# Mutating an antibody Fv against an archaeal MIP18 family-like protein

The target is a MIP18 family-like domain-containing protein from an unclassified archaeon, and the sequence used may be one domain of it. Its binding site consists mostly of loops, bordered by strand and helix.

Target sequence: MTLKDNIMDKLRNIVDPHLDENIVDAGLIKDVKADKGVVSIVFQPTSPYCPMVSYFTNEIEKSVKSLKGVKKLKIKIE

Starting antibody: VH: QVQLQESGPGLVAPSQSLSITCTVSGFSSSRDLDNWVRQPPGKGLEWLGMITRKGRTSYNSALKSRLSISKDNSKSQVFLKMNSLHTDDTARYYCARLNEIAMRYWGQGTTLTVSS VL: DIVLTQSPASLSASVGETVTITCRASGNIGSDLAWYQQKQGKSPQLLVYSASHLLDGVPSRFSGSGSGTQYSLKINSLQPEDFGSYYCQHLYFPGSTFGGGTKLEIK

The predicted pose of the binder on its target:
């Protein structure tokens, strides 16, 4: 299992209640890159004014930083 | 266009159970979340819980042991059950729809009185 | 759980005055905050969402602001129809919470 695979597994535990689906299968994660412990994630919310954006970014950060091998995490919101 | 109508028993004795039905009519998004909120006479609003389209629930932590929310999508109905009623549960009970920004649509509410 | 502390609990003001109602969260809620007006005997009505966005049709004399743990609703040039109760609400996770409310009375 790659670091990227472990990141995707963590992200699948985060549910959007309006879509009633995890953020990966709902298509809200646009890109994930992991290279030498430097992780970047592109997250696209359903609306630019979605009140849940901070919740999602906090949950992504918490879940992904808990993984062994993650040295740095950047989350880009598009 | 979406309309919400609560119906319930009006008066219930202590220690009994409450069942309230919210009937949803008009056009609404499948992404809207069904919520229950109550308001005791002369007091503020208290969120009780919510349910997603597929039946995932979240409850007010202080009341969770007594609450159950369910729904029947084929009838456009949402149900609130509350066990072990106290006189403190006397309130107006609302259903409300949370769209992706806020609780945009509210029913008129139904009054529950818990009294001997 | 998030606790919303709303102040003042009650407020009297004259028509034409400007008032500010505050809502303090027990933790960072990331602008996940709405404001509602409730007239006597009526259901709550949405005014502001996402801390600062005014719902279409709400008079421009209403405005919301804040971030993190501190939020405010400001009403400029009070009108007689602004009498009622006002509630802030945190909408998502760990669960939804309302503030205790502010009763606004017009002198």
């Amino acid at each position: 299992m790659t670091l990227k695979d472990n990141i995707m597994d963590k992200l699948r535990n985060i549910v959007d209640p309006h879509l009633d689906e995890n953020i990966v299968d709902a298509g809200l994660i646009k890109d994930v890159k992991a290279d030498k412990g430097v992780v970047s994630i592109v997250f696209q919310p359903t609306s630019p004014y979605c009140p849940m954006v901070s919740y999602f970014t906090n949950e992504i950060e918490k879940s992904v930083k808990s993984l062994k091998g993650v040295k740095k995490l950047k989350i880009k919101i598009e | 266009q979406v309309q919400l109508q609560e119906s319930g028993p009006g008066l219930v004795a202590p220690s009994q159970s409450l069942s309230i039905t919210c009937t949803v009519s008009g056009f609404s998004s499948s992404r809207d979340l069904d919520n229950w909120v109550r308001q005791p006479p002369g007091k503020g609003l208290e969120w009780l819980g919510m349910i997603t389209r597929k039946g995932r629930t979240s409850y007010n932590s202080a009341l969770k042991s007594r609450l159950s929310i369910s729904k029947d999508n084929s009838k456009s109905q949402v149900f609130l059950k509350m066990n072990s009623l106290h006189t403190d549960d006397t309130a107006r009970y609302y259903c409300a729809r949370l769209n992706e920004i806020a609780m945009r649509y509210w029913g008129q509410g139904t009054t529950l009185t818990v009294s001997s | 759980d998030i606790v919303l502390t709303q102040s003042p609990a009650s407020l009297s003001a004259s028509v034409g005055e400007t008032v500010t109602i505050t809502c303090r969260a027990s933790g960072n809620i990331g602008s996940d905050l709405a404001w509602y007006q409730q007239k006597q005997g009526k259901s709550p009505q949405l005014l502001v969402y996402s801390a600062s966005h005014l719902l279409d049709g709400v008079p421009s004399r209403f405005s919301g602001s804040g971030s993190g743990t501190q939020y405010s609703l400001k009403i400029n040039s009070l009108q007689p129809e602004d009498f009622g109760s006002y509630y802030c609400q945190h909408l998502y996770f760990p669960g939804s919470t309302f503030g205790g409310g502010t009763k606004l009375e017009i002198k």

The site spans two target segments, Val15 to Asp20 and Thr46 to Tyr55. Antibody residues are marked HC (heavy chain) or LC (light chain) and numbered sequentially along each chain. All structures and outcomes here are computed, and none is measured. Each round is compared with the baseline, the best design up to that point.

## 1. LC Tyr49

The first round puts serine in place of LC Tyr49, a framework residue that grazes the target's own Tyr49. Predicted affinity decreases sharply, and the variant has no reliable pose. So light a contact hardly explains the loss, though the ring may also support neighbouring antibody loops.

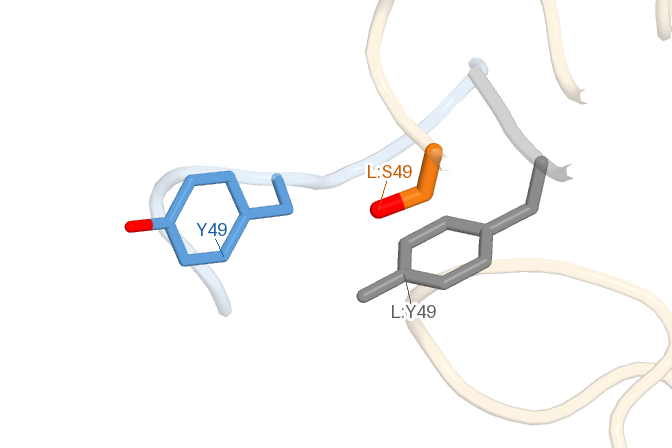
Serine in place of LC Tyr49 near target Tyr49, with the old side chain gray, the new one orange and the target blue. Each close-up shows one of several predicted models, with close polar atoms joined by dashes; the discussion ignores those that don't recur across predictions.

## 2. HC Asn99

Glutamine goes in place of HC Asn99, a CDR-H3 residue at the fringe of target His18. The mutation is predicted to be very harmful, and no convincing complex emerges. Since the amide is retained, the extra length may disturb the loop.

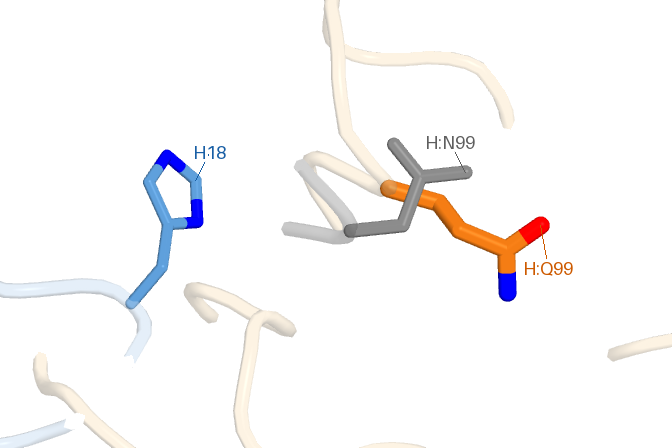
Glutamine in place of HC Asn99, with target His18.

## 3. HC Thr52

This round tests serine in place of HC Thr52, which in CDR-H2 rests on target Pro17 and hydrogen-bonds to target Asp20. The variant is less likely to bind, by the model, and its placement is uncertain. Serine keeps the hydroxyl, so threonine's methyl group probably helps to pack or orient the side chain.

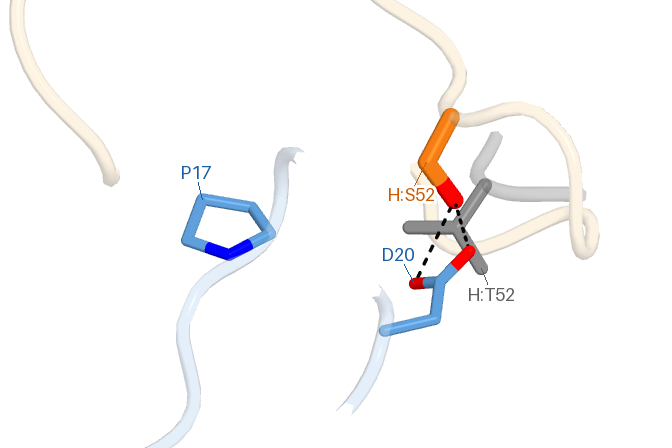
Serine in place of HC Thr52, with target Pro17 and Asp20.

## 4. HC Arg53

Tyrosine is introduced in place of HC Arg53, which only brushes target Leu19 and Asp20. Predicted affinity increases, and the variant becomes the baseline. The tyrosine makes no consistent target contact, but HC Thr52 now also packs against target Asp20, and LC Tyr92 gains a hydrogen bond to target Asn58. The benefit may be indirect, through the shape of CDR-H2.

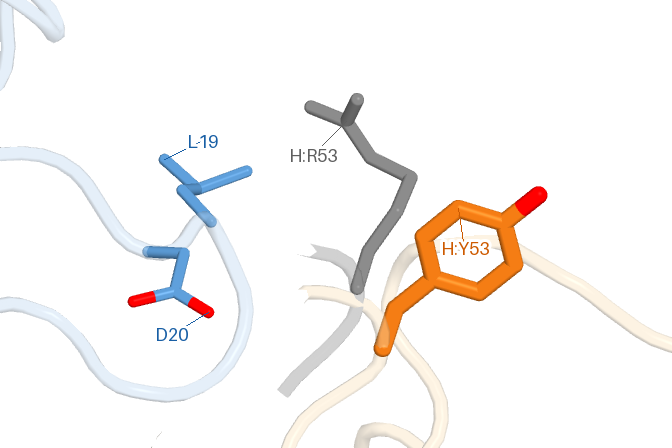
Tyrosine in place of HC Arg53, with target Leu19 and Asp20.

## 5. HC Leu33 and LC Leu91

Two mutations enter together: isoleucine in place of HC Leu33, which lies against target Pro17 and His18, and isoleucine in place of LC Leu91, which lies against target Pro51. The pair is predicted to stabilize the complex, and both are carried forward.

HC Ile33 keeps the same partners, while LC Ile91 shifts to target Met52. HC Glu100 gains a hydrogen bond to target Thr46, and LC Tyr92 loses its packing on target Tyr55 and its bond to target Asn58. Branching nearer the backbone may improve the hydrophobic fit, but neither mutation can be credited alone.

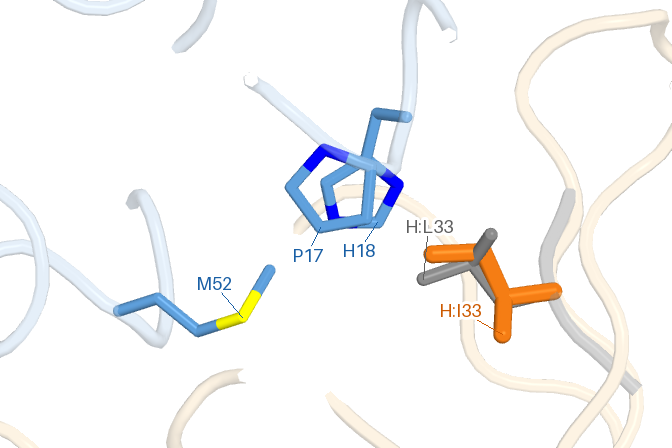
Isoleucine in place of HC Leu33, with target Pro17, His18 and Met52.

## 6. HC Thr52

Next comes isoleucine in place of HC Thr52, which packs against target Pro17 and Asp20 and hydrogen-bonds to the latter. The mutation is predicted to be strongly harmful, leaving no dependable pose. Isoleucine keeps the branching but lacks the hydroxyl. Taken with serine, this suggests that the position needs both.

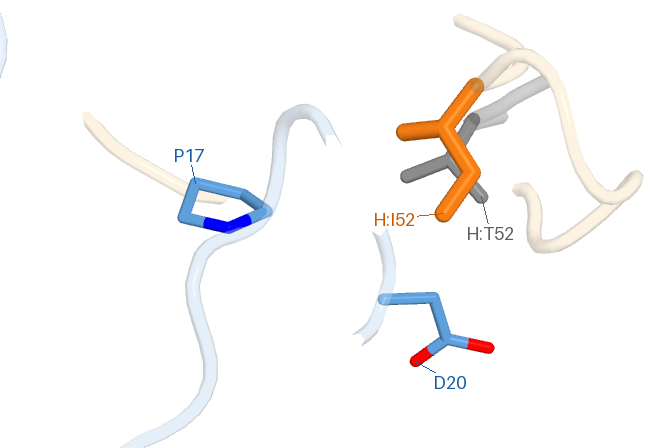
Isoleucine in place of HC Thr52, with target Pro17 and Asp20.

## 7. LC Tyr49

Lysine is tried in place of LC Tyr49, which by now packs against target Tyr49. The variant is much less likely to bind, by the model, and finds no settled position. Neither serine nor the long, charged lysine offers a flat ring, which may be what this spot requires.

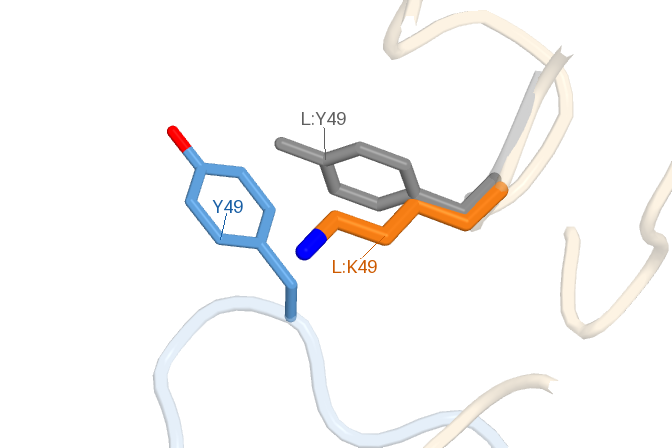
Lysine in place of LC Tyr49, overlaid on the earlier design's pose, with target Tyr49.

## 8. HC Arg56

The mutation here is aspartate in place of HC Arg56, which leans on target Val15 and forms a salt bridge with target Asp20. It is predicted to destabilize the complex severely, and no trustworthy pose results. The likely cause is a negative charge facing another, compounded by the loss of arginine's reach.

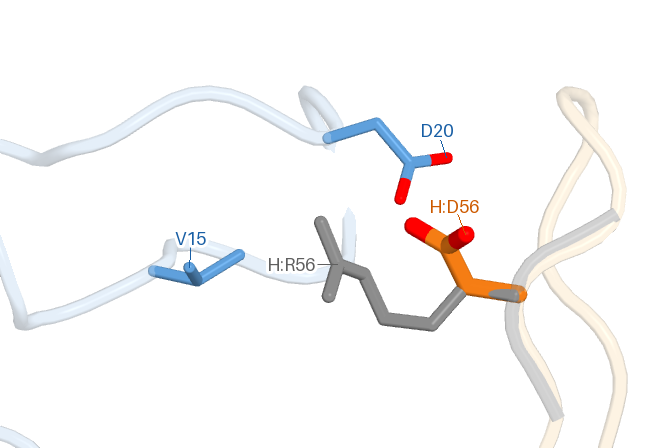
Aspartate in place of HC Arg56, overlaid on the earlier design's pose, with target Val15 and Asp20.

## 9. LC Ser50

This round places tryptophan in place of LC Ser50, a CDR-L2 residue in marginal contact with target Tyr49 and Cys50. Predicted affinity decreases steeply, and the docking becomes uncertain. The bulky indole probably lacks room so near the target loop.

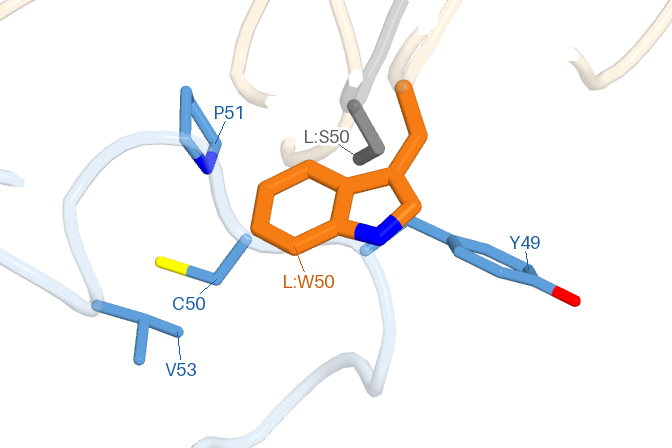
Tryptophan in place of LC Ser50, with target Tyr49, Cys50, Pro51 and Val53.

## 10. LC Ile91

Histidine goes in place of LC Ile91, the CDR-L3 residue resting on target Met52. The model rates binding as far less likely and offers no firm pose. A flat, polar ring plausibly suits methionine less well here than a branched hydrocarbon does.

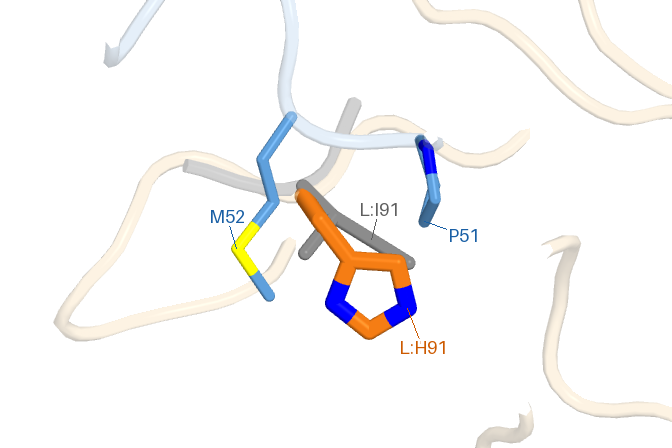
Histidine in place of LC Ile91, with target Pro51 and Met52.

## 11. LC Tyr92

Tryptophan is tried in place of LC Tyr92, which only skims target Met52 and Tyr55. The mutation is predicted to be helpful and joins the baseline. Tryptophan touches the same two residues just as lightly, so the contacts do not explain the gain.

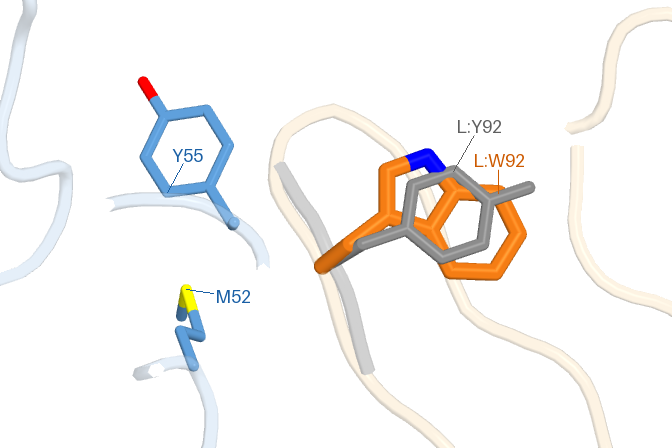
Tryptophan in place of LC Tyr92, with target Met52 and Tyr55.

## 12. LC Phe93

Next is leucine in place of LC Phe93, which packs against target Pro17 and Tyr55. The change is predicted to destabilize the complex greatly, and the pose is unresolved. Leucine is also hydrophobic, so bridging the two target segments probably takes the breadth of an aromatic ring.

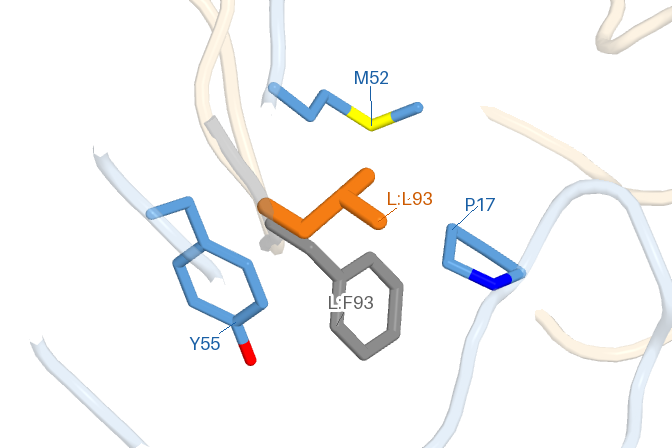
Leucine in place of LC Phe93, with target Pro17, Met52 and Tyr55.

## 13. HC Asn99 and LC Ile91

This round combines valine in place of HC Asn99, which grazes target His18, with phenylalanine in place of LC Ile91, which packs against target Met52. Predicted affinity decreases drastically, with no credible pose. Both positions have proved sensitive on their own, so either mutation or both could be responsible.

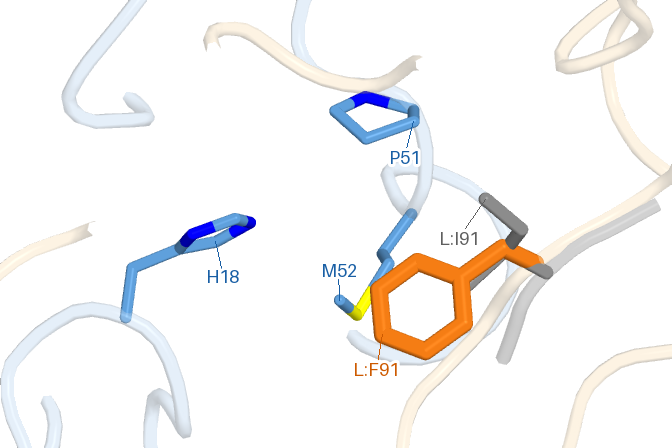
Phenylalanine in place of LC Ile91, overlaid on the earlier design's pose, with target His18, Pro51 and Met52.

## 14. LC His53

Phenylalanine is introduced in place of LC His53, another neighbour packed against target Tyr49. The mutation is predicted to be highly harmful, and the antibody cannot be placed with confidence. A ring alone seems insufficient, and histidine's smaller size or polarity may matter.

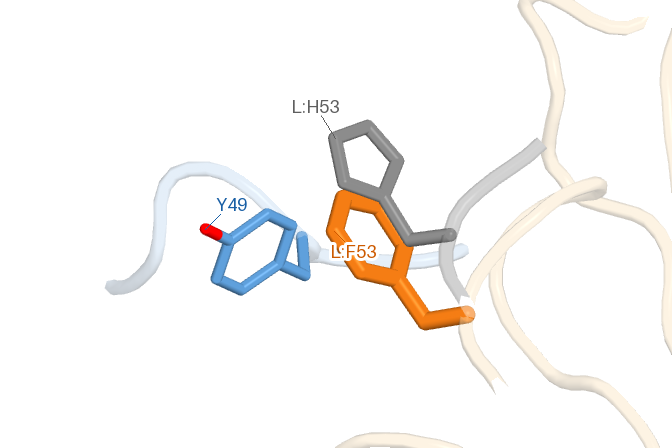
Phenylalanine in place of LC His53, with target Tyr49.

## 15. HC Thr52

The mutation is phenylalanine in place of HC Thr52, the partner of target Pro17 and Asp20. The variant is far less likely to bind, by the model. The ring packs against target Pro17, His18 and Met52 but loses Asp20.

HC Lys54 also loses its backbone hydrogen bond to target Asp20, while HC Ile33 leaves target Pro17 and HC Arg31 leaves target Leu19. New contacts, including a salt bridge from HC Arg31 to target Asp16 and a hydrogen bond from LC His53 to target Tyr49, apparently cannot make up for the weakened network around target Asp20.

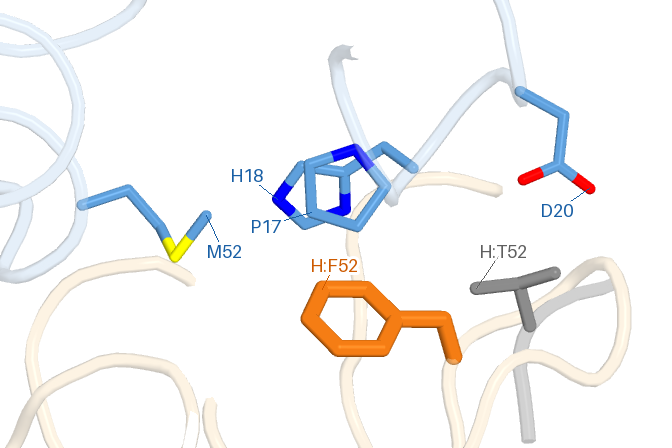
Phenylalanine in place of HC Thr52, with target Pro17, His18, Asp20 and Met52.

## 16. LC Ile91

This round tests methionine in place of LC Ile91, which sits against target Met52. Predicted affinity decreases by a wide margin. The new side chain only brushes target Pro51 and Met52. Together with histidine, this points to a need for compact, branched hydrophobic bulk.

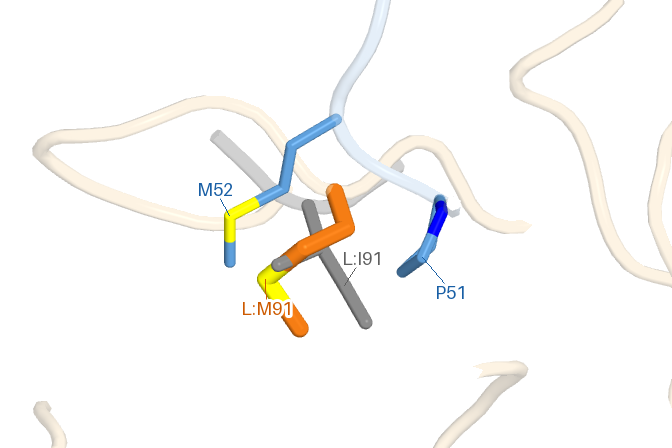
Methionine in place of LC Ile91, with target Pro51 and Met52.

## The resulting design and what the predictions favor

The best design is the baseline from round 11, carrying HC Ile33, HC Tyr53, LC Ile91 and LC Trp92. It is predicted to be far more likely to bind than the starting antibody, with moderate confidence in the modelled interface.

Final antibody: VH: QVQLQESGPGLVAPSQSLSITCTVSGFSSSRDIDNWVRQPPGKGLEWLGMITYKGRTSYNSALKSRLSISKDNSKSQVFLKMNSLHTDDTARYYCARLNEIAMRYWGQGTTLTVSS VL: DIVLTQSPASLSASVGETVTITCRASGNIGSDLAWYQQKQGKSPQLLVYSASHLLDGVPSRFSGSGSGTQYSLKINSLQPEDFGSYYCQHIWFPGSTFGGGTKLEIK

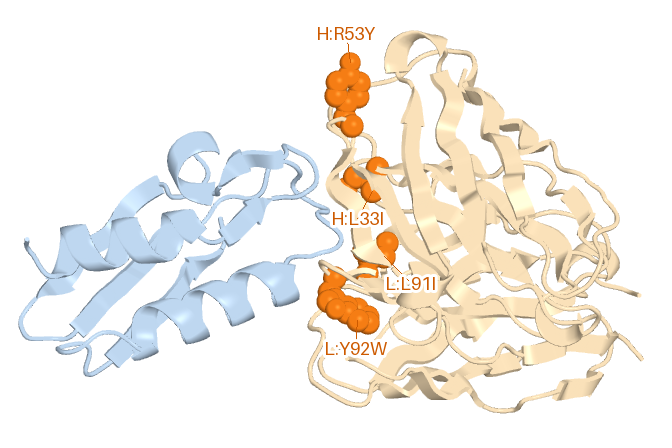
The whole final complex, with the target pale blue, the antibody pale orange and the side chains that differ from the start as orange spheres.

Around target Asp20, the predictions favor a small, branched hydroxyl residue at HC Thr52 and a long positive one at HC Arg56, supported by the backbone of HC Lys54. Target Pro17, His18, Met52 and Tyr55 suit hydrophobic packing, from branched HC Ile33 and LC Ile91 and aromatic LC Phe93. Target Tyr49 is best met by the rings of LC Tyr49 and LC His53, with small LC Ser50 bonding to its backbone. HC Glu100 hydrogen-bonds to target Thr46 and Ser47, and LC Asp32 to target Val53 and Ser54, although neither is tested by mutation.

The predictions weigh against negative charge beside target Asp20, added bulk at HC Thr52 or LC Ser50, exchanging the packing rings, and a polar or unbranched replacement for LC Ile91. They favor aromatic side chains at the peripheral HC Tyr53 and LC Trp92, but light contact does not guarantee tolerance, and HC Asn99 is best left as it is.